# Residue choices at a minibinder interface on the copper chaperone CopZ

## The target face

A phenylalanine stands out on the face considered here: a large aromatic ring on a surface strand, with acidic residues close by. The target is CopZ from *Desulfotruncus*, a copper chaperone, and the sequence shown may be one domain of it. The binder is a 93-residue minibinder. Structures and binding outcomes alike are computed from modelled complexes, not measured.

Target sequence: MSEYNHMGVPVVKSVLFEVKGMNTPEDRINVMNAIHKYSGVLFIDVNMHEEKVKVDYDPNNITIGDMCRYIESENYIVDVLSDS

Starting binder sequence: SLYNPSGKPVTVDLPKDEPVDAEKVADDIIKKAGLKLKSEEERRNILIAARLGLARMKKKGARVVAVMLLGNNIVFVDEDGNLWSVRIPPPAQ

This is the structural model for those sequences.
């Protein structure tokens, strides 16, 4: 599956999560790994100061609900702040 | 994982006093991960991912302080500790 268009920009959807419980650098890596485990995730930006995780993803391969379940399975509290 | 068969994080050496160069990042990933690339497309895909990650950080004014390969993803750390992750696309089939 092509992840990028000819301009080098992926055609994807975005979601912004609030993820509580990310207190250490290891927590941010754990959350990122939980989401990256599955195909369909293109970019993840983890903001240290705001407890926010922005994910650019292919909705044909992974759903917001999937990502929430994966993050929650690592014992974090997740909420969806916005989506496109 | 195609680009990181061991599954262990692979840390990229960054220059001390130079801007981070996407080609050097890609080359260091290939070397340290022990990748036996089957095609130039695979190398190009690693390079594209590195370029996109660095470009995204530059656009937001984020200074990269660490880079690693984690699974099929290049992960950048900025000086505020934020993580920026970019998936390396698989070769076309």

The phenylalanine is Phe43 of the target. Its strand, roughly residues 42 to 47, lies beside helical residues that include Arg28, Ile29, Met32 and His36. In the starting design, binder strand 4 pairs with the target strand through backbone hydrogen bonds at Leu83, Ser85 and Arg87, while binder helix 2 reaches Phe43 with Leu52 and Arg56. This is the first working design. Each new design is compared with the current working design and replaces it only if it is predicted to be better.

## Strands 3 and 4 of the binder

The first design carries F76I and G81D, and it is expected to be a weaker binder, so the working design stays. Phe76, on strand 3, has no steady target contact. Gly81, at the start of strand 4, gives a backbone hydrogen bond to the target's Arg28. The model does not settle on a position for the mutated binder, so its new contacts cannot be read, and the old ones do not explain the loss.

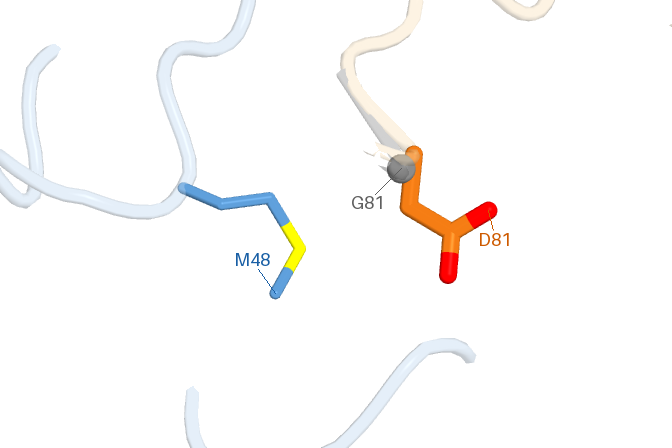
Close-up of G81D near the target's Met48, with the old side chain in gray, the new one in orange and the target in blue. Only one of the repeated predictions is pictured each time, with dashes for its possible hydrogen bonds; only those that persist from model to model count as bonds in the text.

G81D returns with V86Y. By the model, this design is less likely to bind, and it is set aside. Val86, on strand 4, rests against the target's Phe43. Tyrosine could in principle offer that ring an aromatic partner, but the predicted placement is too uncertain to show whether it does.

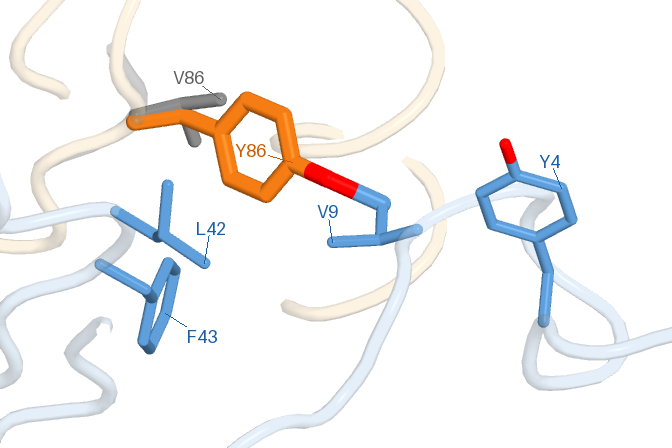
Close-up of V86Y with the target's Tyr4, Val9, Leu42 and Phe43.

N73D and L83Y come next, and the modelled interaction gets weaker; the working design is kept. Asn73, on strand 3, hydrogen-bonds to the target's His36. Leu83, on strand 4, packs against Arg28, Ile29 and Val46 and pairs with Val46 through the backbone. One likely reason is that tyrosine is too large for leucine's place, although no reliable new contacts are available to confirm it.

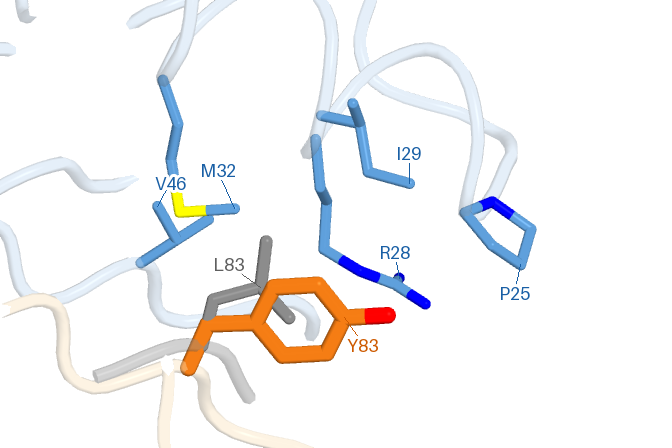
Close-up of L83Y with the target's Pro25, Arg28, Ile29, Met32 and Val46.

N82T is combined with S85R, and the pair is predicted to diminish binding greatly. The working design does not change. Both residues are on strand 4. The side chain of Asn82 bonds to the backbone of the target's Met48 and packs on Asn47, while Ser85 touches Met32 and hydrogen-bonds to His36. Arginine is much longer than serine and charged, which probably suits the space beside Met32 poorly.

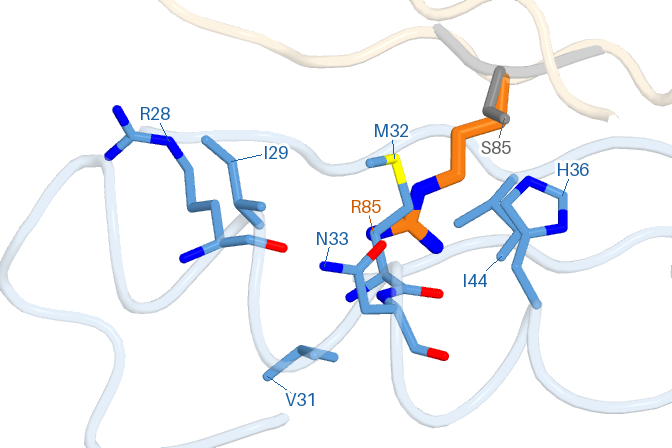
Close-up of S85R, laid onto the earlier design's pose, with the target's Arg28, Ile29, Val31, Met32, Asn33, His36 and Ile44.

## Helix 2 and the middle of strand 4

With L52V, R56N and S85N together, the design is expected to be a far weaker binder, and it is not carried forward. On helix 2, Leu52 packs on the target's Tyr4 and Phe43. Arg56 covers Phe43 and forms salt bridges with Asp45 and Asp56, though it also lies near the like-charged Lys54. Asparagine has no charge with which to keep those salt bridges, a plausible part of the loss.

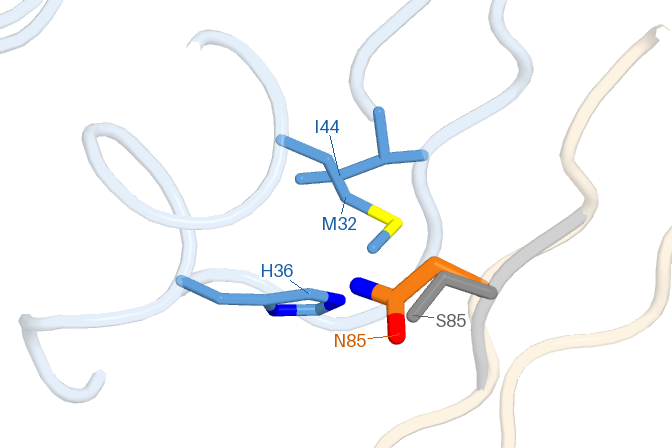
Close-up of S85N, laid onto the earlier design's pose, with the target's Met32, His36 and Ile44.

The triple mutation G81A/N82G/S85L makes the modelled interaction much weaker, so the working design remains. Glycine at 82 has no side chain to replace asparagine's bond to the Met48 backbone, and leucine at 85 cannot replace serine's hydrogen bond to His36. Those missing polar groups may account for some of the drop, but the three changes cannot be separated.

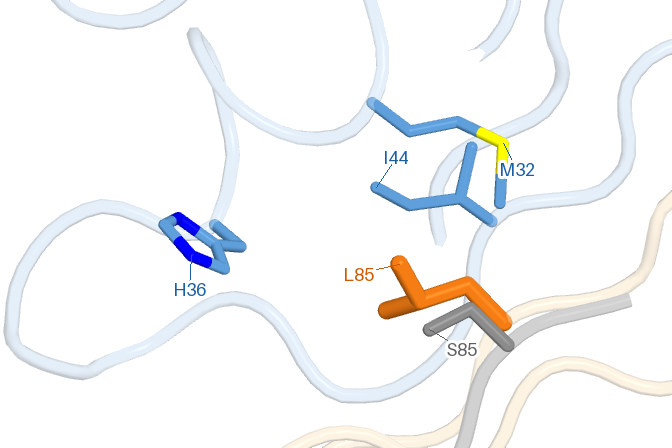
Close-up of S85L with the target's Met32, His36 and Ile44.

N82F and R87Y are far less likely to bind, by the model, and are dropped. Arg87, near the end of strand 4, pairs with the target's Leu42 through the backbone and packs on it. Phenylalanine at 82 lacks the polar group that asparagine uses to reach the Met48 backbone, which may matter here. What either new side chain touches is left unresolved.

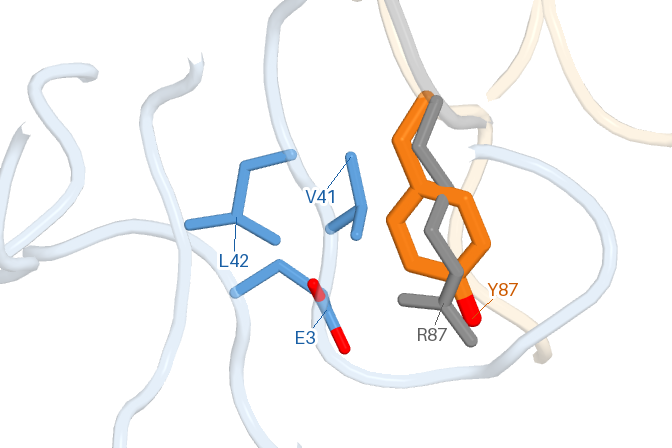
Close-up of R87Y, laid onto the earlier design's pose, with the target's Glu3, Val41 and Leu42.

L2K, L52K and L70A are made at once, and the result is predicted to diminish binding; the working design stands. Leu2 is in a loop without steady target contact. Leu70, on strand 2, only grazes Ile29, Met32 and Asn33. Leu52 has more to lose, since a lysine puts a charge where an apolar side chain meets Tyr4 and Phe43, and this may contribute.

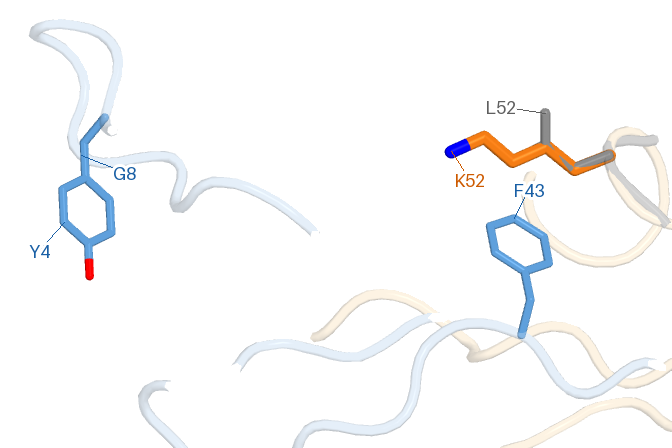
Close-up of L52K with the target's Tyr4, Gly8 and Phe43.

L70N, N73S and L83N form the next set. The design is expected to be a much weaker binder, and it is discarded. At both leucine positions, a polar side chain replaces an apolar one near Ile29, and at 83 also near Val46. That mismatch in polarity is a reasonable inference, but N73S also alters the residue that bonds to His36.

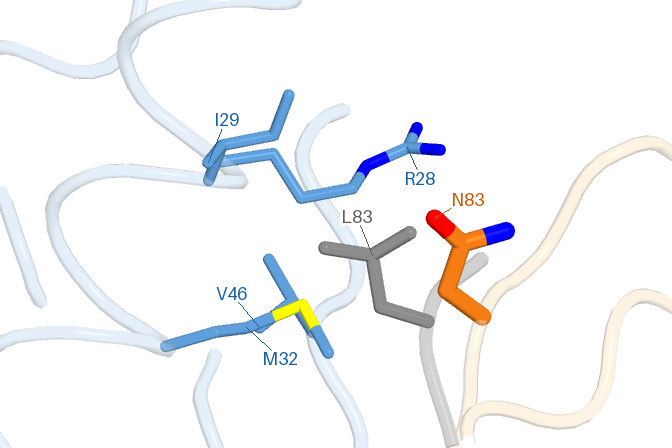
Close-up of L83N with the target's Arg28, Ile29, Met32 and Val46.

R56W is paired with S85Y, and binding is predicted to fall sharply, leaving the working design as before. Tryptophan could still cover the target's Phe43, but it cannot form arginine's salt bridges with Asp45 and Asp56. Tyrosine is also far bulkier than the serine beside Met32. Either change could be responsible.

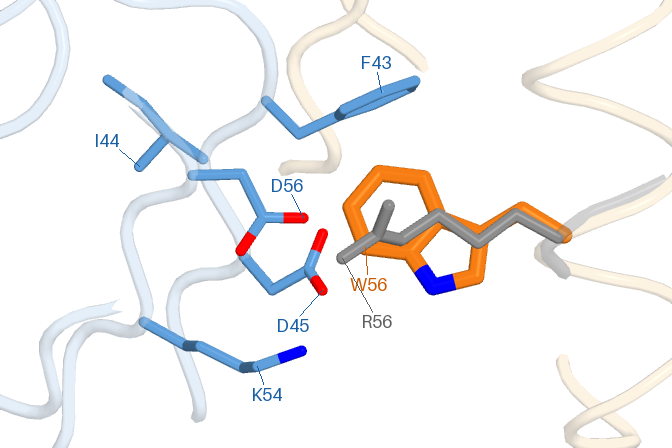
Close-up of R56W, laid onto the earlier design's pose, with the target's Phe43, Ile44, Asp45, Lys54 and Asp56.

R56L and L83F give a design that is less likely to bind, by the model, and the working design is retained. Leucine at 56 is apolar, so the salt bridges to the two aspartates are no longer possible, which may be part of the cause. Phenylalanine at 83 remains apolar but is larger than leucine, and its own effect cannot be isolated.

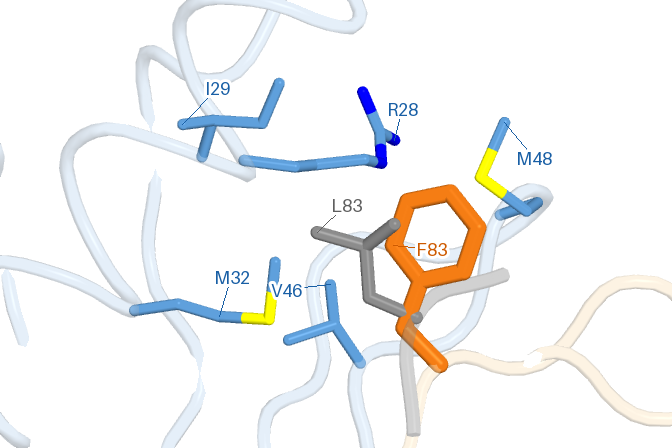
Close-up of L83F with the target's Arg28, Ile29, Met32, Val46 and Met48.

L70M, L83I and S85Q are conservative in size or polarity, yet the modelled interaction gets weaker, and they are not adopted. Isoleucine is as apolar as leucine but differently branched, and glutamine is polar like serine but longer. The side chains may fit less well, though no dependable contacts show where.

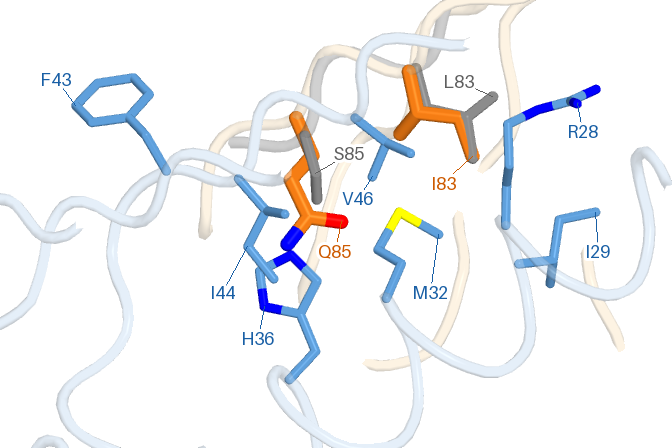
Close-up of S85Q and L83I, laid onto the earlier design's pose, with the target's Arg28, Ile29, Met32, His36, Phe43, Ile44 and Val46.

## Charges around Arg28, Phe43 and Asp45

G81D appears again, now with W84V. This design is expected to be a far stronger binder and becomes the working design. Asp81 keeps the backbone hydrogen bond to the target's Arg28 and adds a salt bridge to it. Trp84 had packed on Asp45, whereas Val84 touches Ile44 and Asp45 only lightly. Elsewhere, Lys60 on helix 2 gains a salt bridge with Asp45, and the Arg87 side chain bonds to the backbone of Ser39; Leu83 loses its contact with Ile29. The new opposite-charge pairs probably help. Asp81 was also present in two weaker designs, so it does not guarantee a gain.

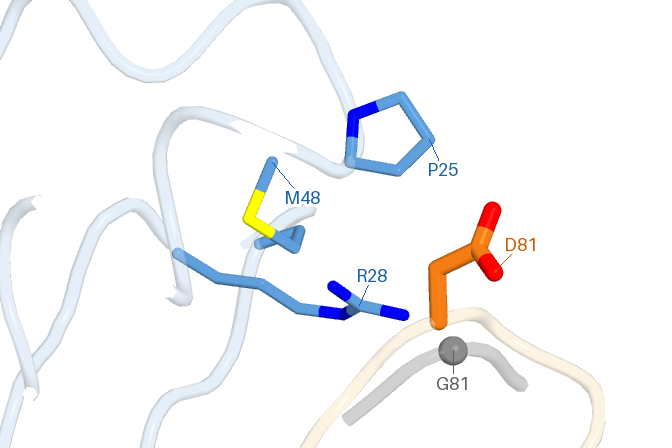
Close-up of G81D with the target's Pro25, Arg28 and Met48.

From this new base, R51K, R56E and V86Y are introduced together. They are predicted to boost binding, and the design is carried forward. Residue 51, on helix 2, touches nothing steadily before or after. Glu56 still packs on Phe43, but it gives up arginine's salt bridge with Asp56 and sits near the like-charged Asp45. Tyr86 keeps valine's contact with Phe43, and its aromatic ring may suit that partner better. The contacts do not fully explain the gain: Leu70 reaches His36 and Val84 reaches Phe43, while Leu52 loses Phe43 and Ser85 loses its bond to His36.

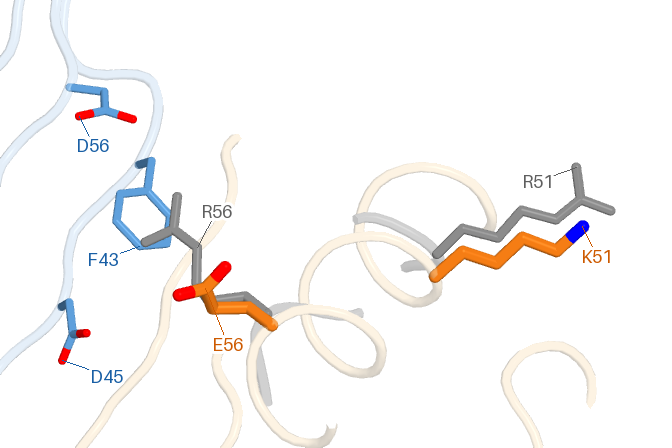
Close-up of R56E and R51K with the target's Phe43, Asp45 and Asp56.

E56R and Y86R follow. The design is expected to be a weaker binder, so Glu56 and Tyr86 stay. Arg56 regains salt bridges with Asp45 and Asp56, but also the nearby like charge of Lys54. Both arginines still pack on Phe43. The loss may come partly from replacing tyrosine's aromatic ring. Gly7 also loses its backbone hydrogen bond to the target's Asn33, and Met68 and Leu70 both lose Ile29.

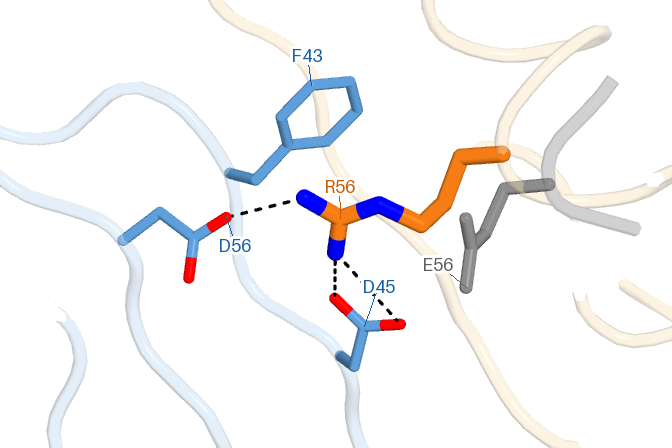
Close-up of E56R with the target's Phe43, Asp45 and Asp56.

## The loop, helix 2 and the rim of strand 4

P9N is joined by K60E, and the modelled interaction gets much weaker; the working design is unchanged. Pro9, in a loop, brushes Ile29, and asparagine does not hold that contact. Lys60 forms a salt bridge with the target's Asp45, whereas Glu60 places a like charge beside it. This reversal is the likeliest reason, although P9N contributes an unknown share.

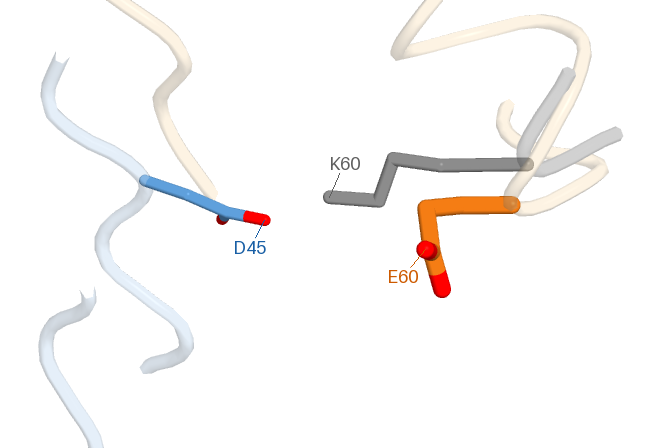
Close-up of K60E with the target's Asp45.

L83Q and R87W together make the design less likely to bind, by the model, and it is not kept. Gln83 retains the backbone pairing with Val46 and packs on Arg28, Met32 and Val46, so contact alone does not explain the result. Trp87 still pairs with and packs on Leu42 but loses arginine's side-chain bond to the Ser39 backbone, which may count against it.

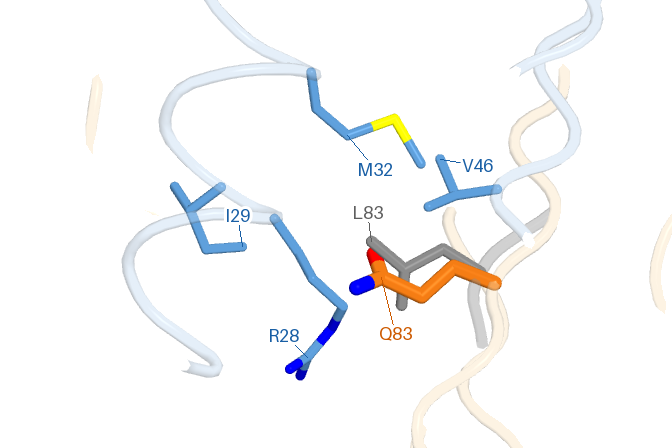
Close-up of L83Q with the target's Arg28, Ile29, Met32 and Val46.

N82Q, V84I and Y86F are combined, and binding is predicted to diminish greatly, so the working design holds. Gln82 bonds to Asp45 instead of the Met48 backbone and still packs on Asn47. Ile84 touches both Phe43 and Asp45, and Phe86 keeps its contact with Phe43. The lost Met48 bond is one possible cause, but these largely preserved contacts do not account for so large a drop.

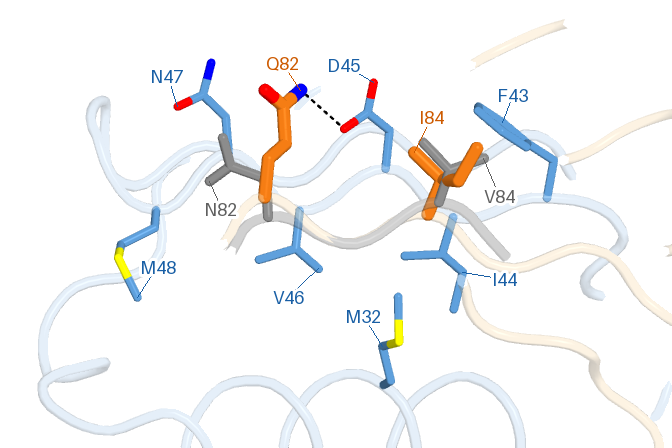
Close-up of N82Q and V84I with the target's Met32, Phe43, Ile44, Asp45, Val46, Asn47 and Met48.

P9L and Y86M are expected to give a far weaker binder, and neither is adopted. Leu9 loses proline's light touch on Ile29. Met86 still packs on Phe43 but is not aromatic, which may weaken that pairing. Leu70 also loses Ile29 and His36.

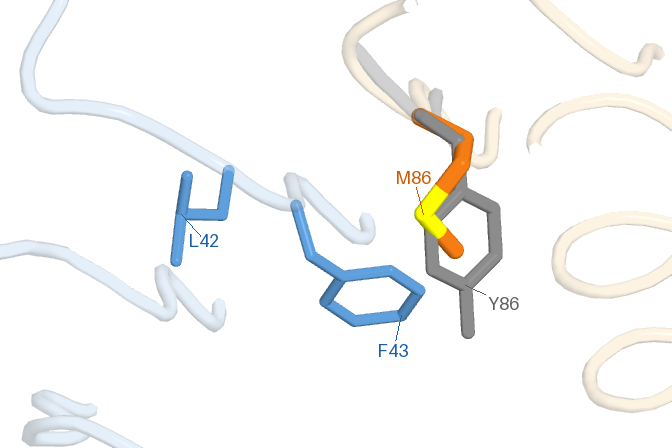
Close-up of Y86M with the target's Leu42 and Phe43.

## The final complex and what this face wants

The best design overall is the one carrying R51K, R56E, G81D, W84V and V86Y. It is expected to be a far stronger binder than the starting design.

Final binder sequence: SLYNPSGKPVTVDLPKDEPVDAEKVADDIIKKAGLKLKSEEERRNILIAAKLGLAEMKKKGARVVAVMLLGNNIVFVDEDDNLVSYRIPPPAQ

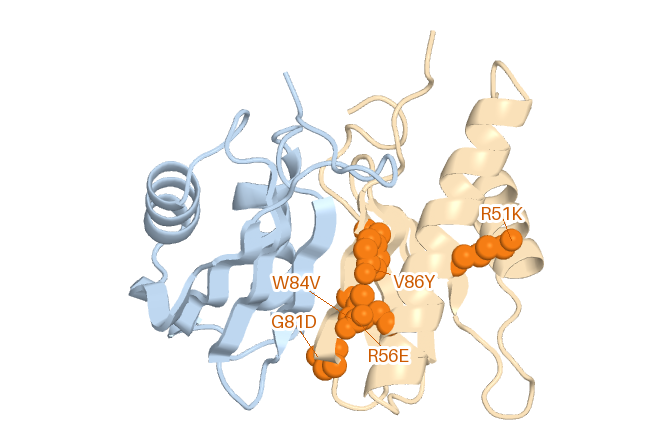
The whole final complex, with the target in pale blue, the binder in pale orange and the side chains that differ from the start as orange spheres.

Every design here changes at least two residues, so these lessons describe what the predictions favor, not the proven effect of any one mutation. Strand 4 carries most of the interface. At 81, the predictions favor an aspartate facing the target's Arg28, though only in some combinations. At 82, they favor asparagine, which reaches the Met48 backbone; threonine, glycine, phenylalanine and glutamine all appear in much weaker designs. Position 83 favors leucine over larger, polar or differently branched side chains. Position 85 favors small, polar serine, even though its bond to His36 is absent from the best design.

Next to Phe43, valine at 84 and tyrosine at 86 belong to the favored set. At 87, arginine is preferred to tyrosine or tryptophan. On helix 2, the clearest charge lesson is a positive residue at 60 for Asp45, and a negative one there is best avoided. Glutamate at 56 is favored only alongside other changes, and its nearness to Asp45 leaves the reason open. Leucine at 52 and 70 and asparagine at 73 are also best left alone, since every design that replaces them is predicted to be weaker.